Target, the bacterial small ribosomal subunit protein uS9: MPPGLRYYGTGRRKEAIAKVWLKPGSGQFNINGKSLTEYFCNRKVLEFQVARPLVITNTQLNYDVFAEAYGGGVPGQAGAISLGISRALLEVSPDFRVKLKREGFLTRDPRTKERKKYGHKRARKSFQYTKR

Starting design, a 93-residue minibinder: SEELEEKAMSLAEQILEVIDDIGLSDDEDEFFGNVFKDVIENPRQVFILGYAREELKEIIEENKDDPEISERLKELLRELEELIEEMEEELNQ

This is the structural model for those sequences.
Amino acid sequence: MPPGLRYYGTGRRKEAIAKVWLKPGSGQFNINGKSLTEYFCNRKVLEFQVARPLVITNTQLNYDVFAEAYGGGVPGQAGAISLGISRALLEVSPDFRVKLKREGFLTRDPRTKERKKYGHKRARKSFQYTKR
Amino acid sequence: SEELEEKAMSLAEQILEVIDDIGLSDDEDEFFGNVFKDVIENPRQVFILGYAREELKEIIEENKDDPEISERLKELLRELEELIEEMEEELNQ
């Protein structure tokens, strides 16, 4: 556990459980003793999934993330850590709740947000807007 | 800038089209969609396009036996690298 001021959150996805601490810092990750890239074996889809709560709240470069992840598979652990980060961010500022909830980060199963994928929506609207 | 935003939107659409053509998972679609959505909303976060750059490199390697697809992806990678450079340059002005 990191010393000093920190914000705490837990997350679960399938059988995976994560404990997450955020500490003011520079955007470093320590997940079970490894960096974000090391832990997820350079799988960028999972790395971004974990980091995205910090991206959408514009806090990624302001906090270091410490996480302990247990159980499940690696994709489940990414989801659990993401949820834990999101819950810890609510301790940083309750004002983040609207953005995090809108993007589906405060639920154990984020699949309810899949219909709003960028590409599907953009392709249809792009054709529409070019006529105007 | 509006020009760079339009380049980003066009590039995102082309990447997602190729992803659909080669039948990659919904996770890949969501990933690229979210990366581009987030950077368009906040261009100061241009560094996240690095996630997309590295993922495209992996997809290219996975499709090296299909020259039509791999060449299409290499062109998109080059465009993405140019976009990153242009956005970083704009932020430093």
């Amino acid at each position: 556990m990191p010393p000093g001021l920190r914000y705490y959150g837990t997350g679960r996805r399938k059988e995976a459980i994560a404990k997450v601490w955020l500490k003011p810092g520079s955007g470093q990750f320590n997940i079970n003793g490894k960096s974000l890239t090391e832990y997820f074996c350079n799988r960028k889809v999972l790395e971004f999934q974990v980091a995205r709560p910090l991206v959408i709240t514009n806090t990624q470069l302001n906090y270091d993330v410490f996480a302990e992840a247990y159980g499940g598979g690696v994709p489940g652990q990414a989801g659990a850590i993401s949820l834990g980060i999101s819950r810890a961010l609510l301790e940083v500022s309750p004002d983040f709740r609207v953005k995090l909830k809108r993007e589906g980060f405060l639920t154990r199963d984020p699949r309810t947000k899949e219909r709003k994928k960028y590409g599907h929506k953009r392709a249809r609207k792009s054709f529409q807007y070019t006529k105007r | 800038s509006e020009e760079l935003e339009e380049k980003a939107m066009s590039l995102a659409e082309q990447i997602l089209e190729v992803i659909d053509d080669i039948g990659l998972s919904d996770d890949e679609d969501e990933f690229f969609g979210n990366v581009f959505k987030d950077v368009i909303e906040n261009p100061r976060q241009v560094f996240i396009l690095g996630y997309a750059r590295e993922e495209l490199k992996e997809i290219i390697e996975e499709n090296k036996d299909d020259p039509e697809i791999s060449e299409r992806l290499k062109e998109l990678l080059r465009e993405l690298e140019e976009l990153i450079e242009e956005m970083e340059e704009e932020l430093n002005q």

The site lay mainly on the target's helical stretch from Lys44 to Gln60, where hydrophobic Val45, Phe48 and Val55 sat among charged and polar residues. From the binder's second helix, Phe31 and Val35 rested on Phe48, while Asp38 and Lys37 formed salt bridges with target Arg52 and Glu103, respectively. Binder Gln45, in a loop, hydrogen-bonded to target Asn58 and the Val55 backbone. The binder's third helix added Phe47, Ile48, Tyr51, Glu54 and Glu55.

All structures and binding effects here came from computation, not experiment. Each candidate carried mutations in the binder and was compared with the parent, the best design up to that point.

Candidate 1 changed aspartate 26 to threonine and lysine 37 to leucine. The modelled interface deteriorated. Lys37 had paired with target Glu103 and lain against Tyr118, though it was also near the like-charged Arg52. In a shifted pose, leucine only grazed target Lys117, and position 26 still had no stable contact. Losing the salt bridge may have cost more than relieving the repulsion gained.

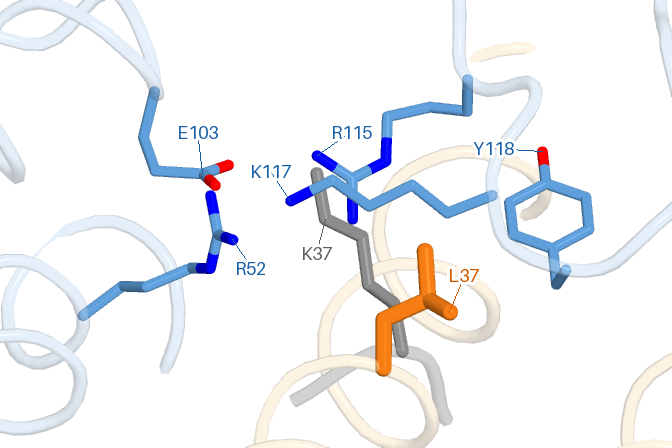
Lysine 37 to leucine, with the old side chain gray, the new one orange and target residues, including Arg52, Glu103 and Tyr118, blue. Each close-up shows one of several predicted models, with close polar atoms joined by dashes; the discussion ignores those that don't recur across predictions.

Candidate 2 combined leucine 16 to threonine with aspartate 27 to asparagine, and ranked about level with the parent. Position 16 made no lasting contact with the target in either form, and position 27 brushed target Val45 with or without its charge. The pose moved, but the starting design remained the parent.

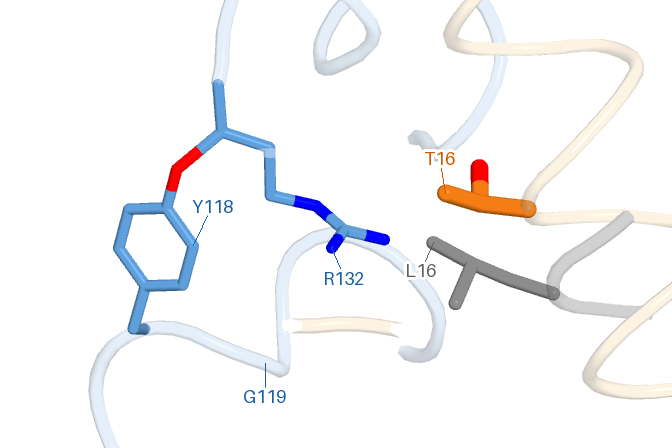
Leucine 16 to threonine, with target Tyr118, Gly119 and Arg132.

With aspartate 26 to asparagine and valine 35 to methionine, candidate 3 saw computed binding go down. Methionine lay against target Phe48 as valine had, and position 26 stayed free of the target. A longer, more flexible side chain may have fitted less neatly and shifted the pose, but the contacts did not show which mutation was responsible.

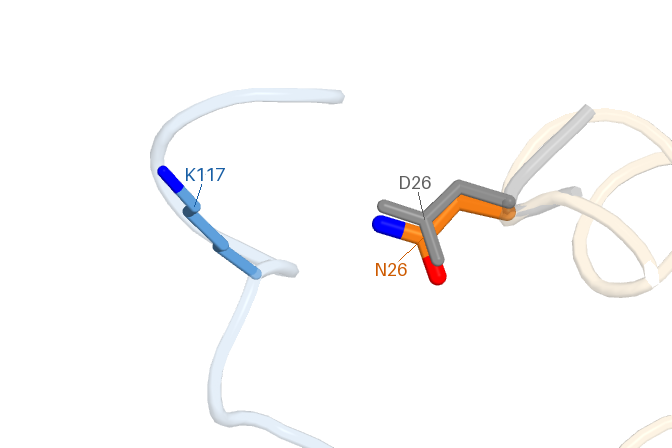
Aspartate 26 to asparagine near target Lys117, with the old binder overlaid on the new pose.

Candidate 4 introduced asparagine 34 to histidine, phenylalanine 36 to glutamine and glutamine 45 to arginine. The predicted effect was strongly negative, and no reliable pose emerged. Asn34 had rested on target Arg52, and Gln45 had supplied two hydrogen bonds that a longer, charged arginine might not reproduce. Phe36 had no regular target contact, though it may have supported the binder's fold.

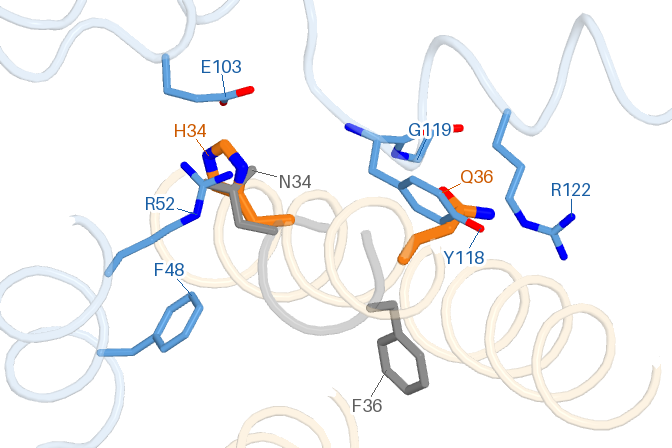
Asparagine 34 to histidine and phenylalanine 36 to glutamine, overlaid on the parent's pose, with target Phe48, Arg52 and Tyr118.

In candidate 5, serine 10 to glutamate and aspartate 38 to valine sent computed binding sharply down, leaving the binder's placement uncertain. Ser10 had been clear of the interface, whereas Asp38 had bridged to target Arg52 and touched Val55. Valine cannot balance an arginine's charge, making that mutation the likelier cause.

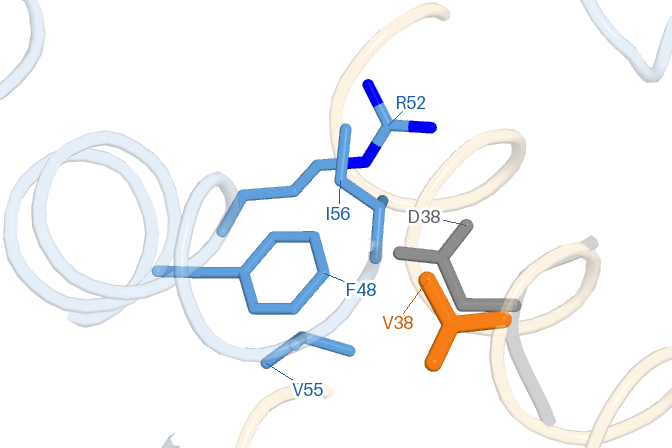
Aspartate 38 to valine, overlaid on the parent's pose, with target Phe48, Arg52, Val55 and Ile56.

Candidate 6 carried methionine 9 to arginine and glutamate 30 to arginine. The modelled interface improved. Neither original residue had held a target contact, and afterwards Arg9 merely skimmed target Tyr118 while Arg30 had no stable partner. The pose shifted, and binder Glu55 lost its packing against target Val45. These contacts did not explain the gain. Both arginines were carried forward in the new parent.

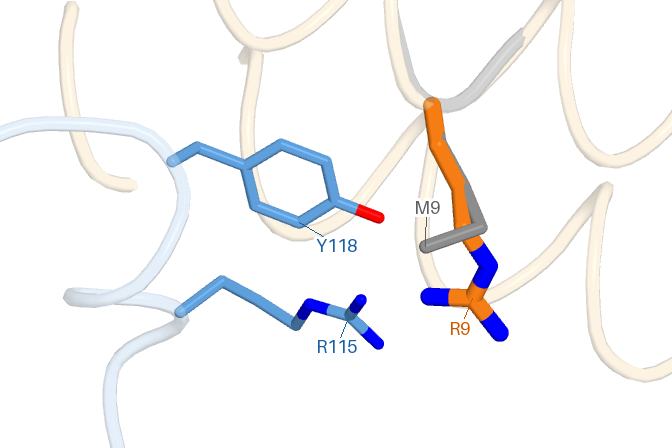
Methionine 9 to arginine, with target Arg115 and Tyr118 and the old binder overlaid on the new pose.

Aspartate 29 to valine, valine 35 to isoleucine and phenylalanine 47 to tyrosine made up candidate 7, which ranked better. As the pose adjusted, Tyr47 kept phenylalanine's packing against target Gln60 and added a hydrogen bond, which its hydroxyl made possible. Ile35 stayed on target Phe48, offering slightly more hydrophobic surface with the same branched shape, and position 29 remained out of contact. The hydrogen bond plausibly helped, although no mutation was tested alone. This candidate became the parent.

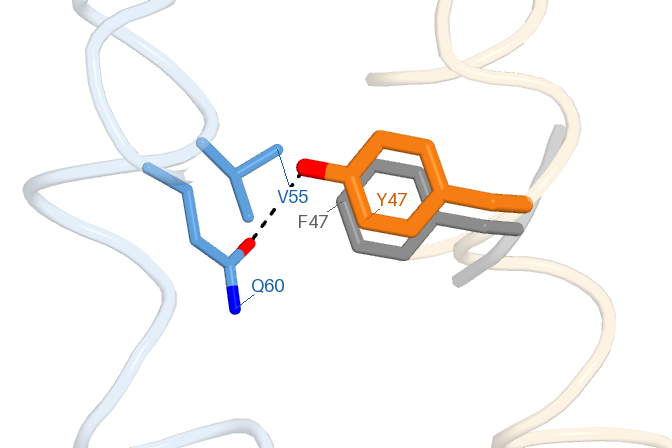
Phenylalanine 47 to tyrosine, with target Val55 and Gln60.

Candidate 8 paired tyrosine 51 to phenylalanine with isoleucine 59 to leucine. It ranked far worse and could not be placed with confidence. Tyr51 had lain against target Lys44, Glu47 and Phe48, while Ile59 had no persistent target contact. Both mutations were conservative, and the parent's contacts offered no clear reason for so large a loss.

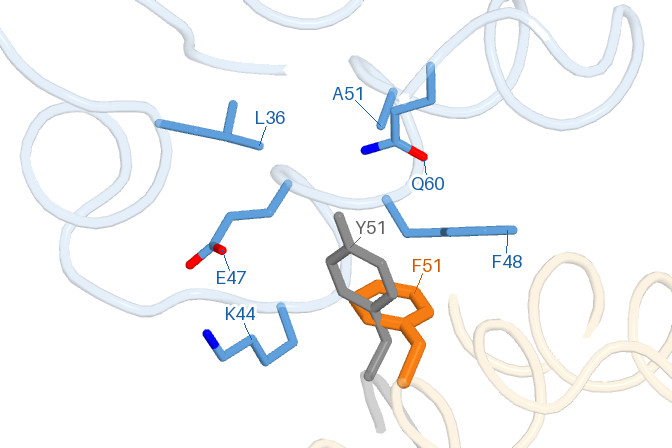
Tyrosine 51 to phenylalanine, overlaid on the parent's pose, with target Lys44, Glu47 and Phe48.

For candidate 9, the mutations were glutamate 17 to aspartate, leucine 24 to methionine and tyrosine 51 to phenylalanine. The modelled interface deteriorated badly. Yet in the shifted pose, Phe51 retained tyrosine's contacts with target Lys44, Glu47 and Phe48. Position 17 stayed off the target, and loop position 24 gained only a glancing touch on target Tyr129. Lost packing at position 51 therefore did not appear to be the explanation.

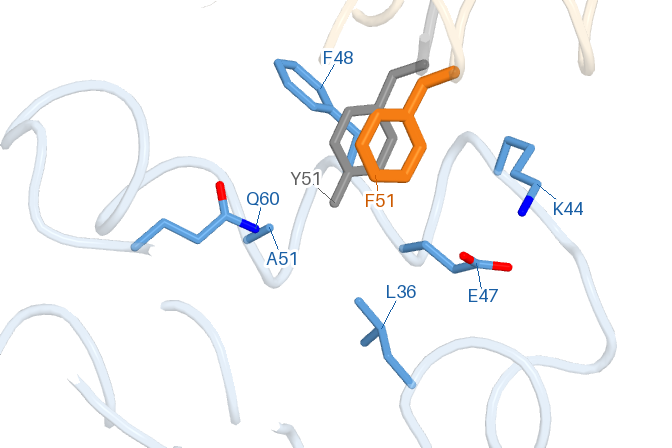
Tyrosine 51 to phenylalanine, with target Lys44, Glu47, Phe48 and Ala51.

Candidate 10 changed lysine 37 to phenylalanine, glutamate 55 to phenylalanine and isoleucine 69 to threonine. Computed binding fell steeply, with no dependable pose. Like leucine earlier, phenylalanine at 37 could not form the salt bridge to target Glu103. Glu55 had only brushed target Lys44 and Val45, and Ile69 lay outside the interface. The result fitted a role for Lys37's charge without isolating it.

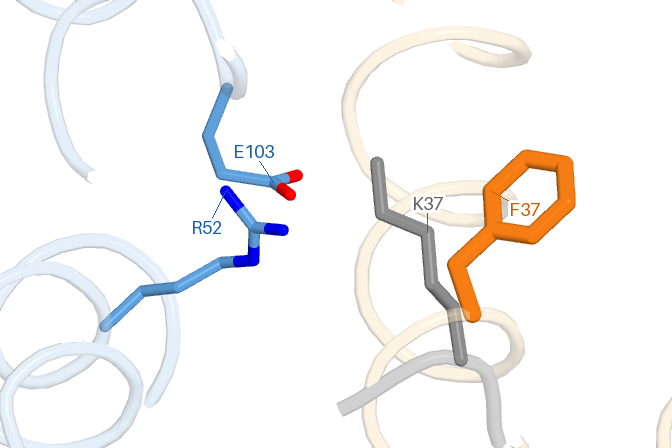
Lysine 37 to phenylalanine, with target Arg52 and Glu103.

Isoleucine 22 to glutamine, asparagine 42 to glutamate and isoleucine 48 to glutamate came together in candidate 11. The predicted effect was heavily negative, and the pose was unresolved. Binder Ile48 had covered target Phe48 and Val55, a hydrophobic patch where burying a carboxylate would probably be costly. Ile22 had made no sustained target contact, and binder Asn42 had just reached target Asn58.

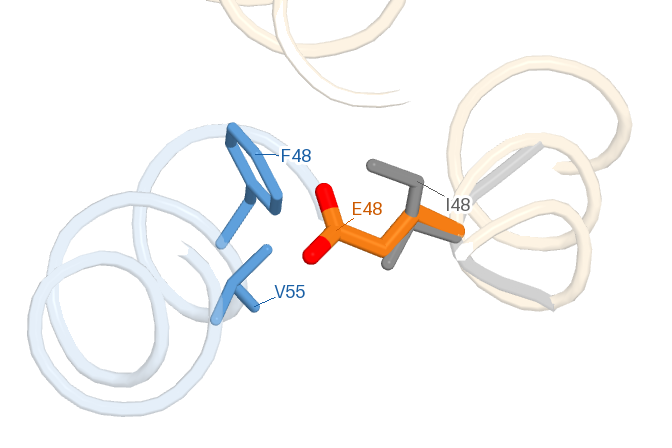
Isoleucine 48 to glutamate, overlaid on the parent's pose, with target Phe48 and Val55.

Candidate 12, with aspartate 27 to glutamine and glutamine 45 to glutamate, ranked much worse. The binder adopted a different pose, in which neither new residue held on to the target. Asp27 had only grazed target Val45, but Gln45 had packed against Val55 and hydrogen-bonded to its backbone and to Asn58. Glutamate has nearly the same shape but lacks the amide's hydrogen-bond donor, which may explain the loss.

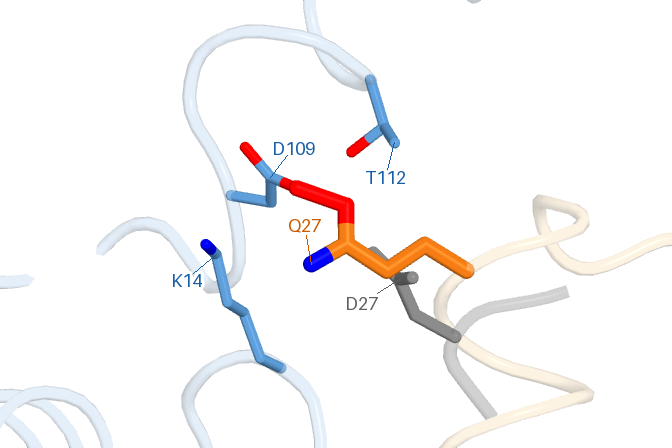
Aspartate 27 to glutamine, with target Lys14, Asp109 and Thr112 and the old binder overlaid on the new pose.

Candidate 13 took leucine 24 to methionine and tyrosine 51 to phenylalanine. Computed binding dropped a long way, and no convincing pose was found. These were candidate 9's mutations without Asp17, so that residue was not needed for a large loss. Leu24 had no regular target contact, and its effect could not be separated from that of altering the ring against target Lys44, Glu47 and Phe48.

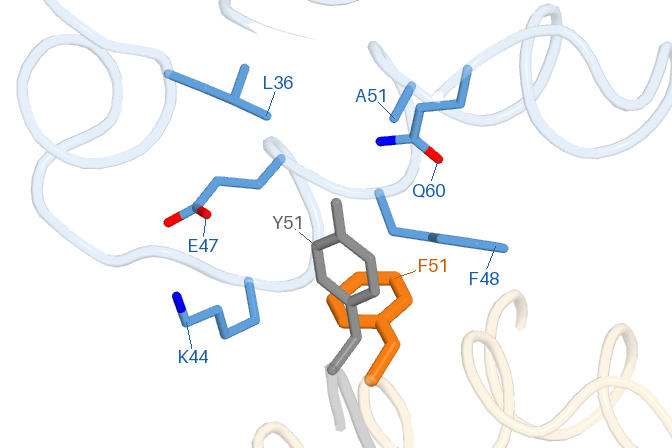
Tyrosine 51 to phenylalanine, overlaid on the parent's pose, with target Leu36, Lys44, Glu47 and Phe48.

In candidate 14, aspartate 38 to tryptophan accompanied isoleucine 69 to aspartate, and the modelled interface deteriorated severely. Tryptophan packed against target Val55 and Ile56 but gave up the salt bridge to Arg52. As the pose shifted, binder Asn34 and Lys37 also moved away from Arg52, and Lys37 lost Glu103. Extra hydrophobic contact apparently could not replace this polar network, though Asp69, away from the target, may also have unsettled the fold.

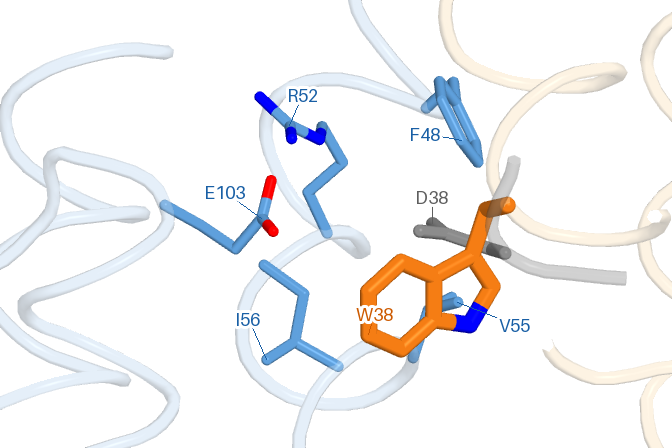
Aspartate 38 to tryptophan, with target Arg52, Val55, Ile56 and Glu103.

Candidate 15 combined glutamate 17 to aspartate, isoleucine 19 to alanine and tyrosine 51 to phenylalanine. Computed binding was essentially unchanged. Despite a shift in pose, Phe51 kept all of tyrosine's packing partners, and positions 17 and 19 remained off the target. The hydroxyl was thus dispensable in this setting. That cast suspicion on Met24 in candidates 9 and 13 and Leu59 in candidate 8, although Ala19 might instead have compensated here. The parent was retained.

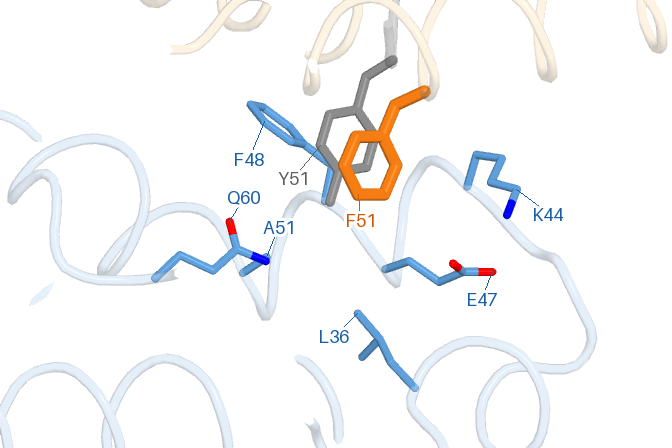
Tyrosine 51 to phenylalanine, with target Lys44, Glu47, Phe48 and Gln60.

With tyrosine 51 to glutamine and glutamate 55 to serine, candidate 16 ranked far worse and yielded no trustworthy pose. Unlike phenylalanine, glutamine offered no ring to lay against target Phe48 and the carbon chains of Lys44 and Glu47. Since Glu55 had made only marginal contact, losing the ring was the more likely cause.

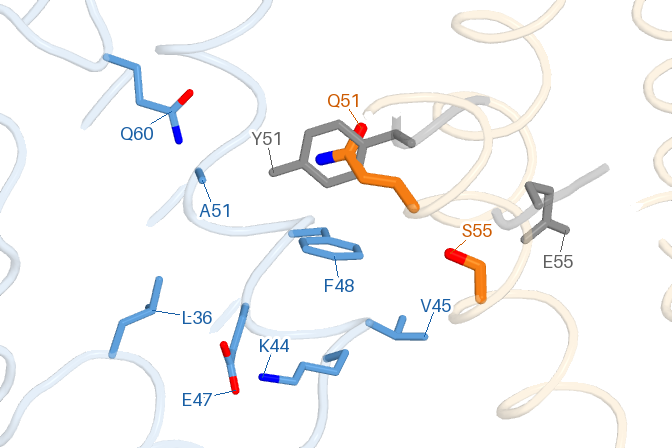
Tyrosine 51 to glutamine and glutamate 55 to serine, with target Lys44, Val45, Glu47 and Phe48.

Candidate 17 introduced leucine 24 to methionine, isoleucine 35 to valine and glutamate 58 to serine. The predicted effect was strongly negative, with the binder's position left in doubt. Ile35 had rested on target Phe48, but so had valine in the starting design, and Glu58 had only skimmed target Asn42. Met24 again accompanied a large loss, now with Tyr51 intact, hinting that Leu24 helped to shape the binder's loop.

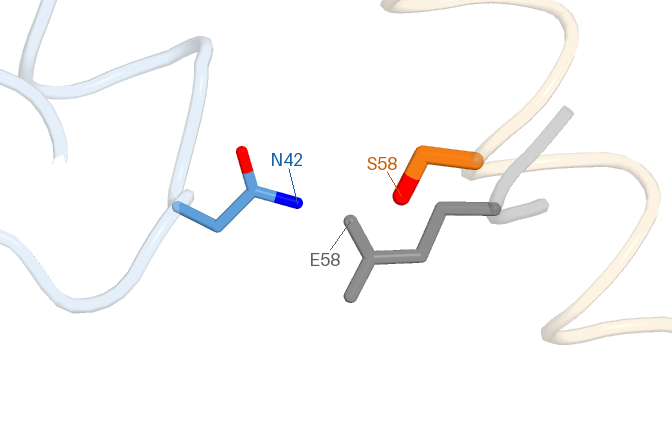
Glutamate 58 to serine, overlaid on the parent's pose, with target Asn42.

The best design overall was candidate 7: SEELEEKARSLAEQILEVIDDIGLSDDEVRFFGNIFKDVIENPRQVYILGYAREELKEIIEENKDDPEISERLKELLRELEELIEEMEEELNQ

It carried Arg9, Val29, Arg30, Ile35 and Tyr47, ranked far better than the start and had a confidently predicted interface. Its model also showed binder Glu41 paired with target Lys99 and Asp26 against Tyr118, while Arg30 sat close to the target's like-charged Arg111.

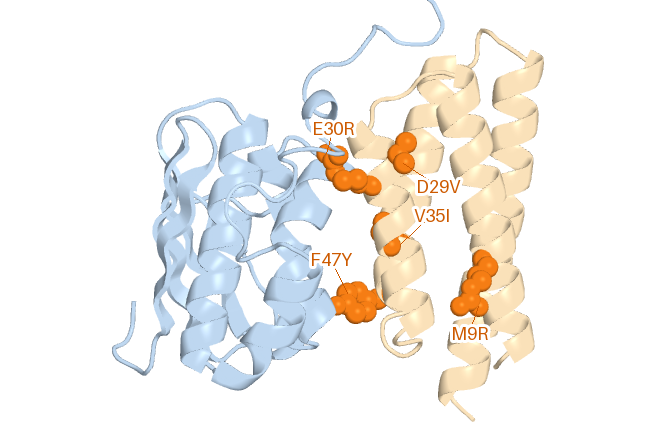
The whole final complex, with the target pale blue, the binder pale orange and side chains that differ from the start as orange spheres.

For this target, the predictions favored hydrophobic cover over Phe48 and Val55, supplied by binder Phe31, Ile35 and Ile48 and an aromatic ring at 51, with tyrosine the safer choice. Around that patch they favored matched polar partners: Asp38 for target Arg52, Lys37 for Glu103, the neutral amide of Gln45 for Asn58 and the Val55 backbone, and Tyr47 for Gln60. Because mutations always came in groups, each preference remained an inference. The changes to avoid were hydrophobic replacements at 37 or 38, a charge at 45 or 48, loss of the ring at 51 and, despite its slight contact with the target, methionine at 24.